# Swap Problems on an Antibody Against a SgcJ/EcaC Family Oxidoreductase

Target, SgcJ/EcaC family oxidoreductase, whose residues carry no prefix below: MSDASTQIEKLYRELLDFWNRQDVKGMASLFAMDGSIVGFDGSLMNGKIQMESEIGQIFAHHRTASYVGIIREIRLLRKDVALLRAVAGMVQKGENGKNRCI

Starting antibody Fv, with H: for the heavy chain and L: for the light chain, each numbered sequentially: VH: EVQLEESGPELVKPGASVKISCKASGYSITDYAINWLRQKPGQGLEWIGWVNPRNSNYNEKFKDKATLTADTSSSIVYMHLSSLTSDDNAVYFCTRSDLRTEDRYWGEGTLLTVSS VL: DILMTQTPLSLPVSLGDQASISCRSSQSLLSSSGNTYLEWYLQKPGQSPTLLIYKVSNRASGVPDRFSGSGSGTDFTLKISRVEAEDLGVYYCFQYTHMPLTFGAGTKLEVK

Computed backbone of the complex, before any changes:
């Protein structure tokens, strides 16, 4: 149980790290071929291939922030299925060069 | 106020390498990627790749031709082009975009001439 | 890679004419966010391309209202209601929805 929770936490930390390093292939590697992402705006990326293309577009053409996360819950639903809930805040430089967490 | 200033024209021999620069001002290059494009004489545009201080990404067509790097302290991004041939004759543009807005910034272009 | 097919490649006009340029993509340009990142640019000789229209139909600031963009999915159109001398040059459609970025071959708008 604690070993499974440690592995789930590691996956979440890897997800944040790949995003913060803008590693498109690293991001996609954490998902199954039929995995999905739902964004803040309700957008849906279905499948690893679409994920690589649209995350790449984001890093190429959008302002992006680094994220820090606080894990709120890791819950084992089945032997091989878990739910992780976290709160993520953005780290941005402020107008005077100060970092902010949102 | 955002400006992209490219290095001047280059005249090189076949087989040589060249390093083209794009100096960014009016924003931090850690916030947006710089994209590189080329335009051969009388032809359309091709996307080469993007770069910022954190990472880079390439069109597969250019993966063995171009290397993109960024220097945060000087606010300059670089494109190194290797093993040059006359097929590389083009104007090379750096650009910064934000697709959520209309913000599109372009360098003036760097003319590369590979002459035997 | 998304193929962008632009027609016509050359468009001779008299000043004051309406002009219409077509751009077709080999796949839908609708992103997962519901945005369609299809753009129109004008390039004059010796200059960098200049944005005219973003997200299919939004005019960039300073672009005259004689320019309009329309379309969806795979079919897009740029119209110029009354061509002026300053409108001459090469028009490109750009797609940003899919990586790698791809571009139409251009339409040269020129005086008859």
């Amino acid at each position: 149980m604690s070993d499974a929770s440690t592995q789930i936490e590691k996956l979440y930390r890897e997800l944040l790290d790949f995003w913060n390093r803008q590693d498109v292939k690293g991001m996609a590697s954490l998902f199954a071929m039929d995995g999905s992402i739902v964004g803040f705006d309700g957008s849906l990326m279905n499948g690893k291939i679409q994920m690589e293309s649209e995350i790449g577009q984001i890093f190429a053409h959008h302002r992006t922030a680094s994220y820090v996360g606080i894990i709120r819950e890791i819950r084992l639903l089945r032997k091989d299925v878990a739910l992780l809930r976290a709160v993520a805040g953005m780290v941005q430089k402020g107008e005077n060069g100060k970092n902010r967490c949102i | 106020e955002v400006q992209l200033e490219e290095s001047g024209p280059e005249l090189v021999k076949p087989g040589a390498s060249v390093k083209i620069s794009c100096k960014a001002s009016g924003y931090s290059i850690t916030d947006y990627a710089i994209n590189w494009l080329r335009q051969k004489p009388g032809q359309g545009l091709e996307w080469i790749g993007w770069v910022n201080p954190r990472n880079s990404n390439y069109n597969e067509k250019f993966k063995d031709k171009a290397t993109l790097t960024a220097d945060t302290s000087s606010s300059i991004v670089y494109m190194h082009l290797s093993s040059l041939t006359s097929d590389d004759n083009a104007v090379y543009f750096c650009t910064r975009s934000d697709l959520r807005t209309e913000d599109r910034y372009w360098g003036e272009g760097t003319l590369l001439t590979v002459s035997s | 890679d998304i193929l962008m097919t632009q027609t016509p490649l050359s468009l001779p006009v008299s000043l004051g004419d309406q002009a219409s340029i077509s751009c077709r993509s080999s796949q839908s340009l609708l992103s997962s966010s519901g945005n369609t990142y299809l753009e129109w640019y004008l390039q004059k000789p010796g200059q960098s391309p200049t944005l005219l229209i973003y997200k299919v139909s939004n005019r960039a600031s300073g672009v005259p209202d004689r320019f309009s963009g329309s379309g969806s999915g795979t079919d897009f159109t740029l119209k110029i209601s009354r061509v002026e001398a300053e409108d001459l040059g090469v028009y490109y459609c750009f797609q940003y929805t899919h990586m790698p970025l791809t571009f139409g071959a251009g339409t040269k708008l020129e005086v008859k």

Every structure and every effect on binding described here is computed, not measured.

## Step 1: Asp for H:Asn57, Gly for H:Ser97, Tyr for L:Ser32, Gln for L:His98

Problem: Aspartate goes in place of H:Asn57 in CDR-H2, glycine in place of H:Ser97 in CDR-H3, tyrosine in place of L:Ser32 in CDR-L1 and glutamine in place of L:His98 in CDR-L3. Does the set help the starting design?

Solution: Together, the swaps are computed to be strongly unfavorable, so the starting design stands. Only L:Ser32 has a substantial contact to lose: its backbone and its side chain both hydrogen-bond to the target's Glu54. The other three residues have slight contact or none. The new set gives no reliable predicted arrangement, so its contacts cannot be read and no single swap can be blamed.

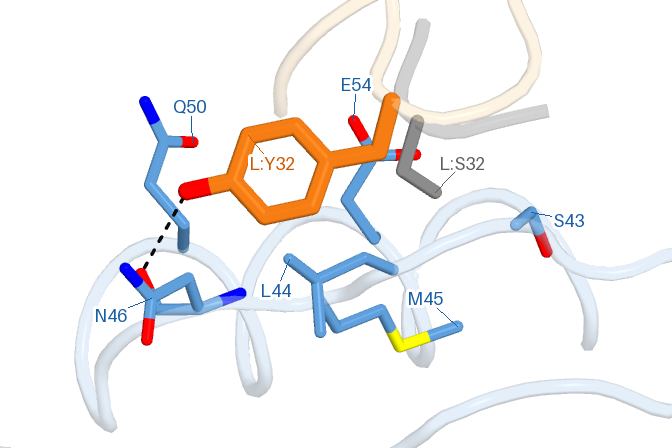
Tyrosine in place of L:Ser32, with the old side chain gray, the new one orange and target residues, including Gln50 and Glu54, blue. Only one of the repeated predictions is pictured each time, with dashes for its possible hydrogen bonds; the text follows the consensus of the predictions, so the two can differ.

## Step 2: Asp for H:Leu99

Problem: H:Leu99, in CDR-H3, is the only residue changed. What happens when aspartate takes its place?

Solution: The swap is computed to be unfavorable, and leucine stays. H:Leu99 rests against the target's Gln57 and His61, and its backbone bonds to the backbone of His61. Aspartate keeps that backbone bond, touches His61 and His62, and adds a hydrogen bond to His62, but it leaves Gln57. The likely cost is greasy bulk, which a small charged side chain cannot replace.

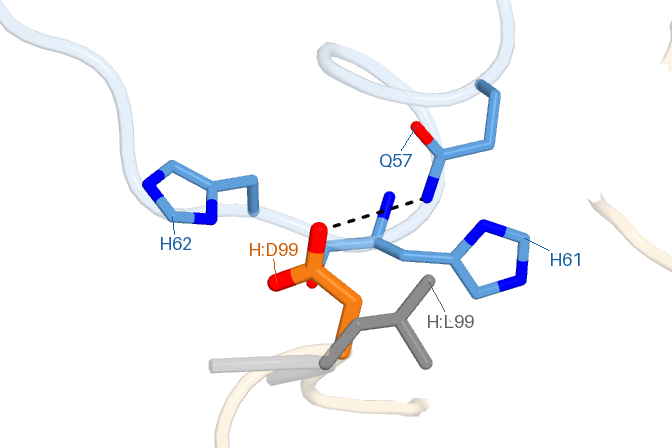
Aspartate in place of H:Leu99, near Gln57, His61 and His62 of the target.

## Step 3: Trp for H:Asp31, Tyr for H:Arg100, Leu for L:Tyr96, Thr for L:Leu101

Problem: Tryptophan replaces H:Asp31 in CDR-H1, and tyrosine replaces H:Arg100 in CDR-H3. In CDR-L3, leucine replaces L:Tyr96 and threonine replaces L:Leu101. Is the set worth keeping?

Solution: This combination is computed to be strongly favorable, and all four swaps carry forward in the best design so far. H:Trp31 gives up a salt bridge with the target's Arg63 but still lies against it, and H:Tyr100 covers His62 as arginine did. L:Leu96 keeps its contact with His61 and adds a backbone hydrogen bond to Gln57. L:Thr101 trades contact with His61 for a hydrogen bond to Gln57. Nearby, H:Ser97 now bonds to His61 and H:Asp98 to His62. These added polar contacts may help, but the credit cannot be divided among the swaps.

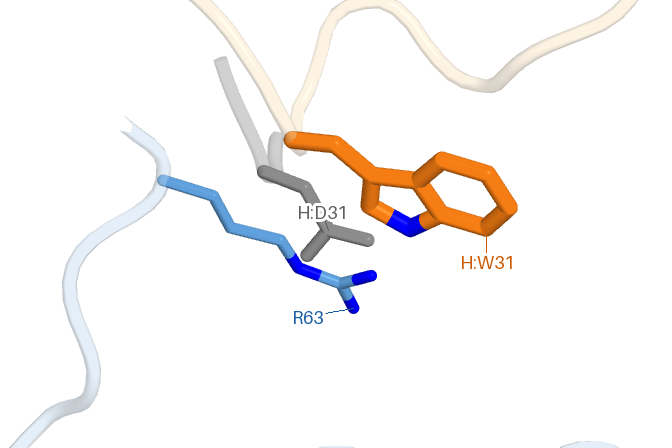
Tryptophan in place of H:Asp31, beside Arg63 of the target.

## Step 4: Arg for H:Asn57

Problem: H:Asn57, in CDR-H2, only grazes the target's Val24. Does arginine, with its longer reach and positive charge, do better there?

Solution: No; arginine is computed to be unfavorable, and asparagine stays. The new side chain comes near Val24, Glu52 and Gly56 but touches them only lightly, with no salt bridge to Glu52. Elsewhere, L:Thr101 even gains a hydrogen bond to His61. The contacts do not explain the decline.

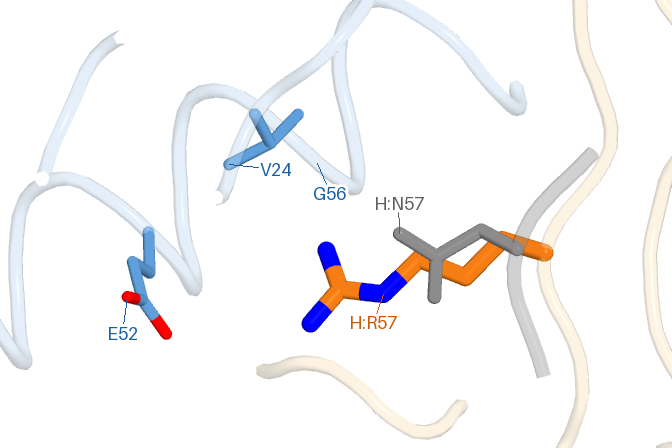
Arginine in place of H:Asn57, near Val24, Glu52 and Gly56 of the target.

## Step 5: Arg for H:Tyr32, His for H:Asn35, Gly for L:Ser31, Asn for L:Thr101

Problem: Two swaps fall in CDR-H1, arginine in place of H:Tyr32 and histidine in place of H:Asn35. Glycine replaces L:Ser31 in CDR-L1, and asparagine replaces L:Thr101 in CDR-L3. How does the set fare?

Solution: It is computed to be strongly unfavorable, and none of it is kept. Beforehand, H:Tyr32 lies against the target's His62 and Arg63, the side chain of H:Asn35 bonds to the backbone of Ala60, and L:Thr101 bonds to Gln57. L:Ser31 has only light contact with Glu54. No dependable arrangement is predicted afterward. Arginine at H:32 may add repulsion near Arg63, but the swaps are not separated.

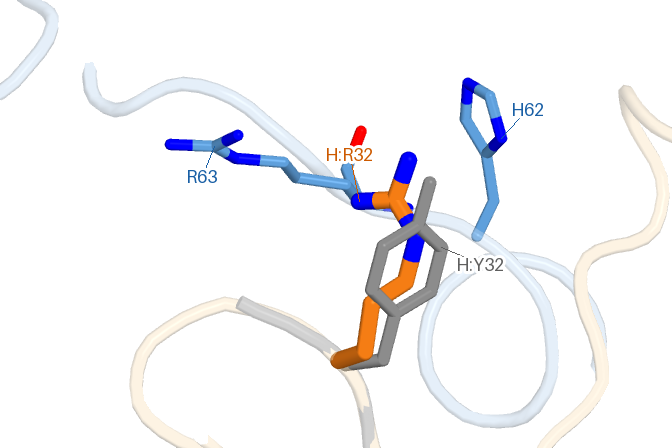
Arginine in place of H:Tyr32, laid onto the earlier design's pose near His62 and Arg63 of the target.

## Step 6: Gly for H:Ser97, Tyr for H:Asp98, Val for L:Thr97, Asp for L:His98

Problem: In CDR-H3, glycine replaces H:Ser97 and tyrosine replaces H:Asp98. In CDR-L3, valine replaces L:Thr97 and aspartate replaces L:His98. Can the interface absorb all four?

Solution: The set is computed to be strongly unfavorable, leaving the best design so far unchanged. It starts from hydrogen bonds linking H:Ser97 to the target's His61, H:Asp98 to His62, and the backbone of L:His98 to Gln57; L:Thr97 contributes little. The model gives no trustworthy new contacts. Glycine has no side chain to replace serine's bond, which may be part of the cost.

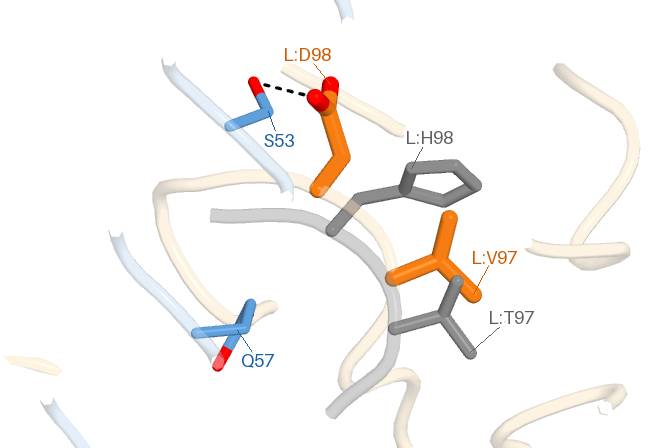
Aspartate in place of L:His98 and valine in place of L:Thr97, near Ser53 and Gln57 of the target.

## Step 7: Tyr for H:Asn52

Problem: The side chain of H:Asn52, in CDR-H2, hydrogen-bonds to the target's Gln22. Is tyrosine a good exchange?

Solution: Yes, this swap is computed to be favorable, and H:Tyr52 joins the best design so far. Tyrosine lies against Gln22 and Phe59, and its side chain bonds to the backbone of Phe59. H:Trp50 also gains contact with Gln22 and Val24 and a bond to the backbone of Gly56, while H:Asn55 loses bonds to the backbone of Arg21 and Gln22. An aromatic ring beside Phe59 probably repays those losses.

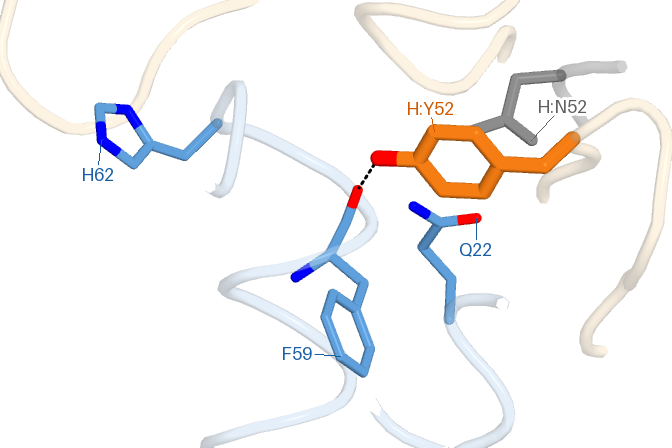
Tyrosine in place of H:Asn52, near Gln22, Phe59 and His62 of the target.

## Step 8: Asp for H:Trp31, Asn for H:Tyr52, Arg for H:Ser97, Tyr for L:Ser32

Problem: Aspartate returns in place of H:Trp31 and asparagine in place of H:Tyr52, while arginine replaces H:Ser97 and tyrosine replaces L:Ser32. What is the net effect?

Solution: The four are computed to be strongly unfavorable, and the best design so far keeps its residues. There are gains: H:Asp31 forms a salt bridge with the target's Arg63, and H:Arg97 both bonds to His61 and lies against it. Against these, H:Asn52 bonds to Gln22 but loses Phe59, and L:Tyr32 exchanges both bonds to Glu54 for contact with Ile49, Gln50 and Ser53. Losing the aromatic contact at H:52 plausibly contributes, as step 7 suggests, but the rest remains entangled.

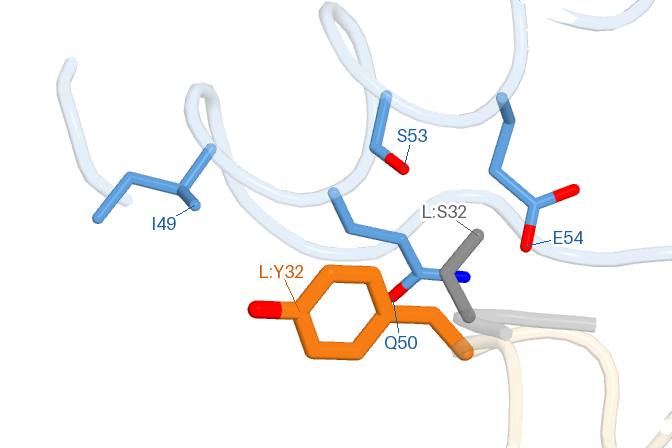
Tyrosine in place of L:Ser32, with the old binder laid onto the new pose, near Ile49, Gln50, Ser53 and Glu54 of the target.

## Step 9: Gly for H:Asn57

Problem: H:Asn57 has only light contact with the target's Val24 and Lys25. Can glycine stand in for it?

Solution: Glycine is computed to be unfavorable here, so asparagine remains. The direct loss is small, since glycine simply has no steady contact. Neighbors change more: H:Trp50 loses its bond to the backbone of Gly56, H:Asn55 its bond to Asp23, and L:Met99 its contact with Glu52. H:Leu99 gains contact with Gln57. Those neighboring losses may account for the result.

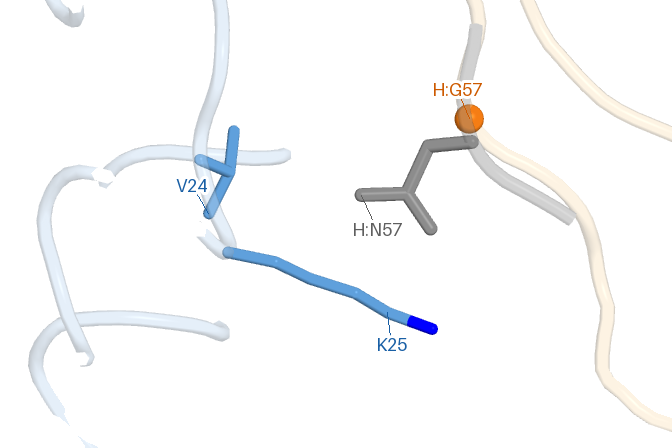
Glycine in place of H:Asn57, near Val24 and Lys25 of the target.

## Step 10: Thr for L:Leu96

Problem: L:Leu96, in CDR-L3, is changed alone, to threonine. Does a smaller, more polar side chain serve?

Solution: It is computed to be strongly unfavorable, and leucine stays. L:Leu96 lies against the target's His61, while its backbone bonds to Gln57. The threonine version has no reliable predicted arrangement. Lost greasy bulk against His61 is a reasonable explanation.

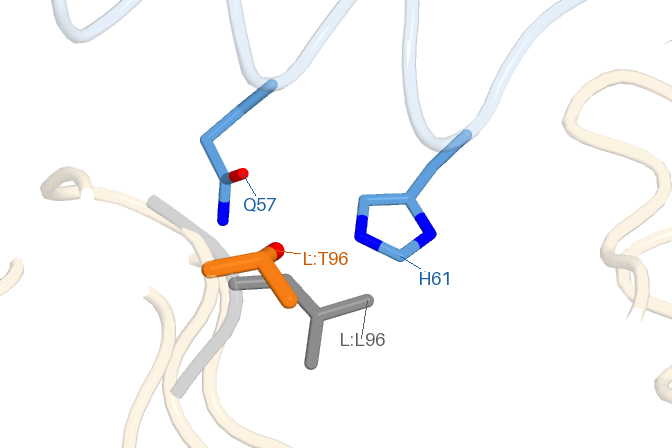
Threonine in place of L:Leu96, laid onto the earlier design's pose near Gln57 and His61 of the target.

## Step 11: Asn for H:Asp98

Problem: Asparagine in place of H:Asp98, in CDR-H3, nearly preserves size but removes the negative charge. Does the charge matter?

Solution: The swap is computed to be unfavorable, and aspartate is retained. H:Asp98 hydrogen-bonds to the target's His62 and rests against it; asparagine makes only slight contact with His61 and His62. H:Asn55 also loses its bond to Asp23. A negative charge probably suits this histidine better than a neutral amide.

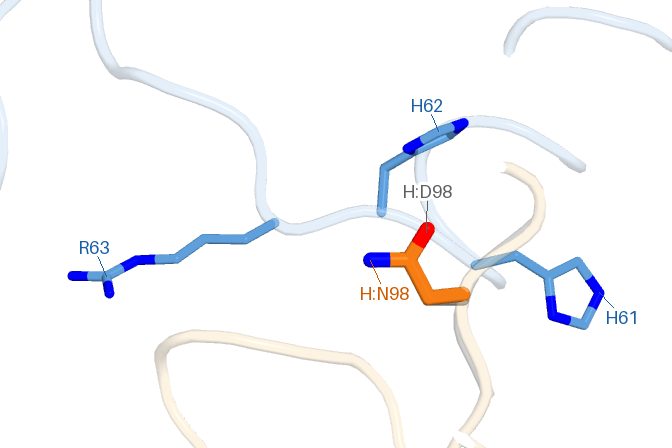
Asparagine in place of H:Asp98, near His61, His62 and Arg63 of the target.

## Step 12: Trp for H:Tyr32, Asp for H:Arg54, Thr for H:Leu99, Tyr for L:Ser31

Problem: Tryptophan replaces H:Tyr32, aspartate replaces H:Arg54 in CDR-H2, threonine replaces H:Leu99, and tyrosine replaces L:Ser31. Does the group improve matters?

Solution: As a group, the swaps are computed to be strongly unfavorable, and all are dropped. H:Tyr32 had covered the target's His62 and Arg63, H:Arg54 lay against like-charged Arg21, and H:Leu99 held His61 through side-chain contact and a backbone bond. L:Ser31 did little. No firm new arrangement emerges. Threonine's smaller bulk at H:99 may hurt, but nothing isolates it.

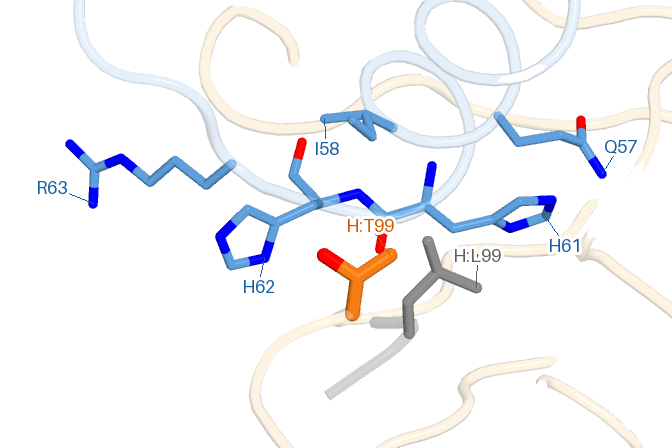
Threonine in place of H:Leu99, laid onto the earlier design's pose near Gln57, Ile58, His61, His62 and Arg63 of the target.

## Step 13: Tyr for H:Trp50

Problem: H:Trp50, in CDR-H2, lies against the target's Gln22, Val24, Phe59 and Ala60 and bonds to the backbone of Gly56. Is the smaller tyrosine a step down?

Solution: Tyrosine is computed to be favorable, and it enters the best design so far. It keeps Phe59 and Ala60, and its side chain bonds to the backbone of Gln22. Around it, H:Arg54 forms a salt bridge with Asp17, H:Asn55 bonds to the backbone of Gln22, and H:Asn57 bonds to Lys25, though H:Asn55 loses Asp23. The new polar contacts may outweigh the lost surface.

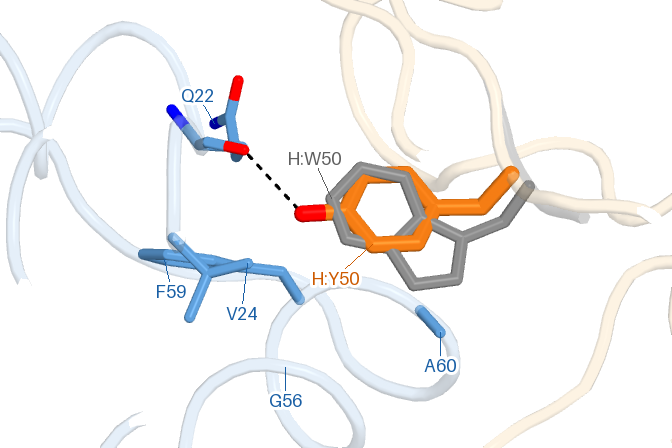
Tyrosine in place of H:Trp50, near Gln22, Val24, Gly56, Phe59 and Ala60 of the target.

## Step 14: Asp for H:Trp31, Ser for H:Ala33, Trp for H:Tyr50, Arg for H:Tyr100

Problem: Aspartate, tryptophan and arginine return in place of H:Trp31, H:Tyr50 and H:Tyr100, and serine replaces H:Ala33 in CDR-H1. Do they work together?

Solution: The combination is computed to be unfavorable, so none is adopted. H:Asp31 regains its salt bridge with the target's Arg63, H:Ser33 bonds to the backbone of Phe59 and Ala60, and H:Arg100 still covers His62. H:Trp50 recovers its broad contact, but the bonds from H:Arg54 to Asp17, H:Asn55 to Gln22 and H:Asn57 to Lys25 disappear. Losing them may matter, in keeping with step 13.

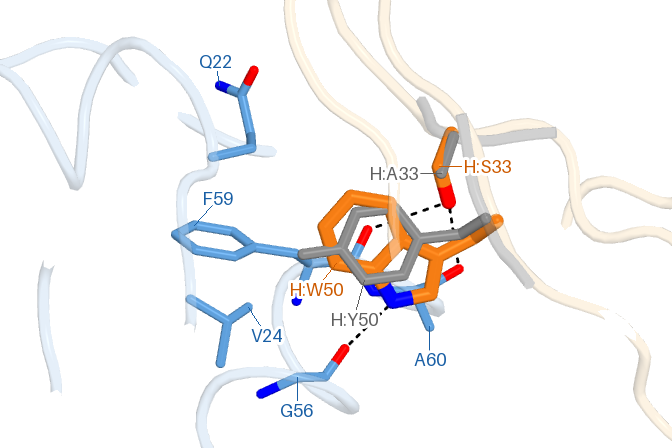
Tryptophan in place of H:Tyr50 and serine in place of H:Ala33, near Gln22, Val24, Gly56, Phe59 and Ala60 of the target.

## Step 15: Tyr for H:Leu99

Problem: Aspartate does poorly at H:Leu99. Does the larger, aromatic tyrosine do better than leucine?

Solution: The swap is computed to be neutral, neither favorable nor unfavorable, and leucine stays. Tyrosine keeps the backbone bond with the target's His61 and touches Gln57, His61 and His62. Meanwhile, H:Asn57 loses its bond to Lys25 and the backbone of L:His98 its bond to Gln57. Gains and losses may roughly cancel.

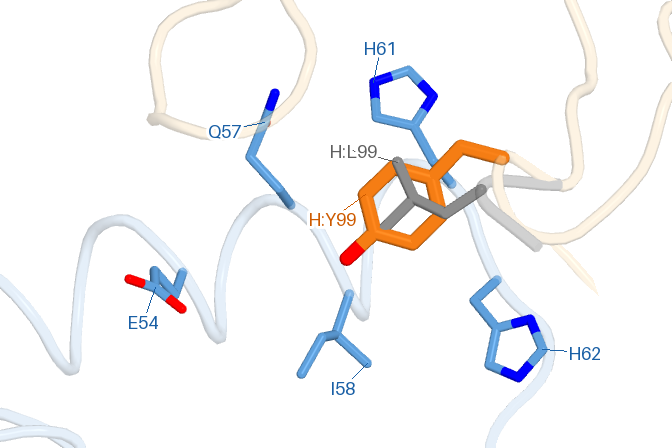
Tyrosine in place of H:Leu99, near Glu54, Gln57, Ile58, His61 and His62 of the target.

## Step 16: Gly for H:Tyr52, Tyr for H:Asp98, Leu for L:Ser31, Thr for L:Ser33

Problem: Glycine replaces H:Tyr52, tyrosine replaces H:Asp98, and in CDR-L1 leucine replaces L:Ser31 and threonine replaces L:Ser33. What should we expect?

Solution: The set is computed to be strongly unfavorable, and the best design so far is untouched. H:Tyr52 had contacted the target's Gln22 and Phe59, and H:Asp98 had bonded to His62. The two serines made only light contact, L:Ser31 with Glu54 and L:Ser33 with Asp41 and Ser43. The new arrangement is not predicted reliably. Glycine cannot supply tyrosine's aromatic contact, a likely part of the loss.

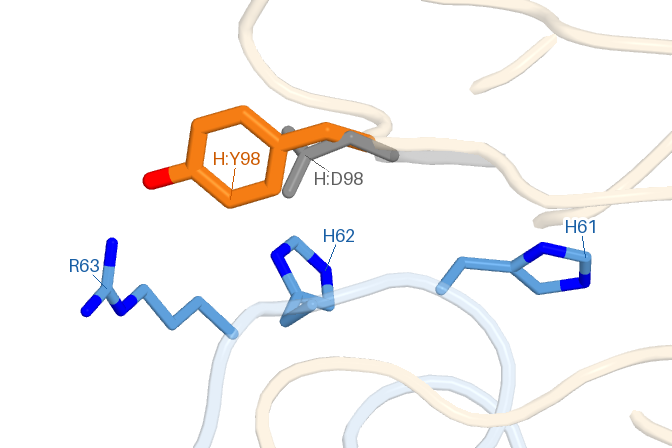
Tyrosine in place of H:Asp98, near His61, His62 and Arg63 of the target.

## Step 17: Lys for L:Ser31

Problem: L:Ser31 sits close to the target's acidic Glu54. Does lysine, alone, exploit that charge?

Solution: Despite the apparent logic, lysine is computed to be strongly unfavorable, and serine stays. It does form a salt bridge with Glu54 and a hydrogen bond to Gln57. Yet neighboring L:Ser32 loses both its bonds to Glu54, and the backbone of L:His98 loses Gln57. The new charge contact may come at the expense of the old ones, though this hardly explains so large a drop.

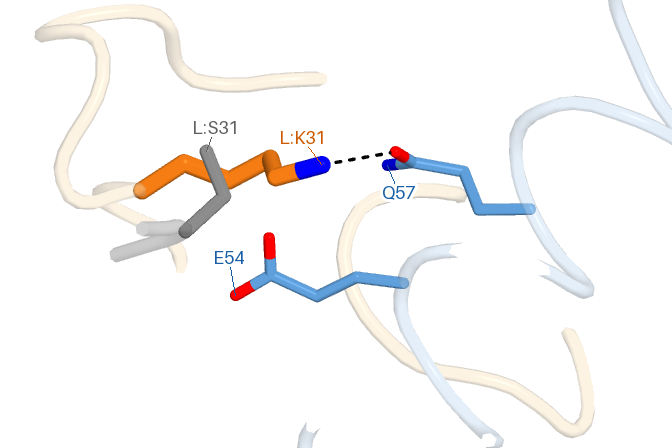
Lysine in place of L:Ser31, near Glu54 and Gln57 of the target.

## The Resulting Design

The overall best is the design reached at step 13, computed to be strongly favorable relative to the start. It carries H:Trp31, H:Tyr50, H:Tyr52, H:Tyr100, L:Leu96 and L:Thr101.

Final design: VH: EVQLEESGPELVKPGASVKISCKASGYSITWYAINWLRQKPGQGLEWIGYVYPRNSNYNEKFKDKATLTADTSSSIVYMHLSSLTSDDNAVYFCTRSDLYTEDRYWGEGTLLTVSS VL: DILMTQTPLSLPVSLGDQASISCRSSQSLLSSSGNTYLEWYLQKPGQSPTLLIYKVSNRASGVPDRFSGSGSGTDFTLKISRVEAEDLGVYYCFQLTHMPTTFGAGTKLEVK

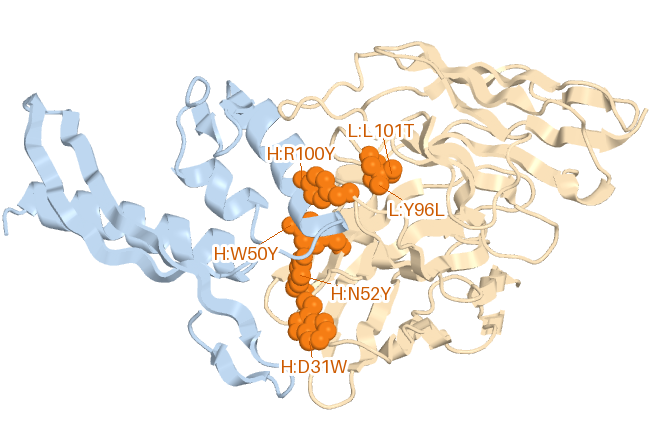
The whole final complex, with the target pale blue, the binder pale orange and the side chains that differ from the start shown as orange spheres.

## What This Target Wants from a Binder

The predictions favor tyrosine at H:50 and H:52, where an aromatic ring meets Phe59 and the side chain also bonds to the target's backbone. At H:98 they favor aspartate facing His62; the neutral amide does worse. H:99 wants bulk against His61: leucine and tyrosine score alike, while aspartate is unfavorable. L:96 favors leucine over threonine, again beside His61.

Asparagine is worth keeping at H:57, since arginine and glycine each do worse alone, even though its own contacts are modest. L:31 is best left as serine, because lysine's salt bridge with Glu54 does not pay. L:Ser32, which holds Glu54, also looks worth keeping, but tyrosine there was tried only in company.

Other lessons are less certain. H:Trp31, H:Tyr100 and L:Thr101 arrived in a favorable group, so their separate value is unknown. H:Tyr32 and H:Asn35 make sensible contacts with His62, Arg63 and Ala60, yet their replacements were never tested alone. Above all, the predictions advise against judging a swap by its own new contact: check what its neighbors give up.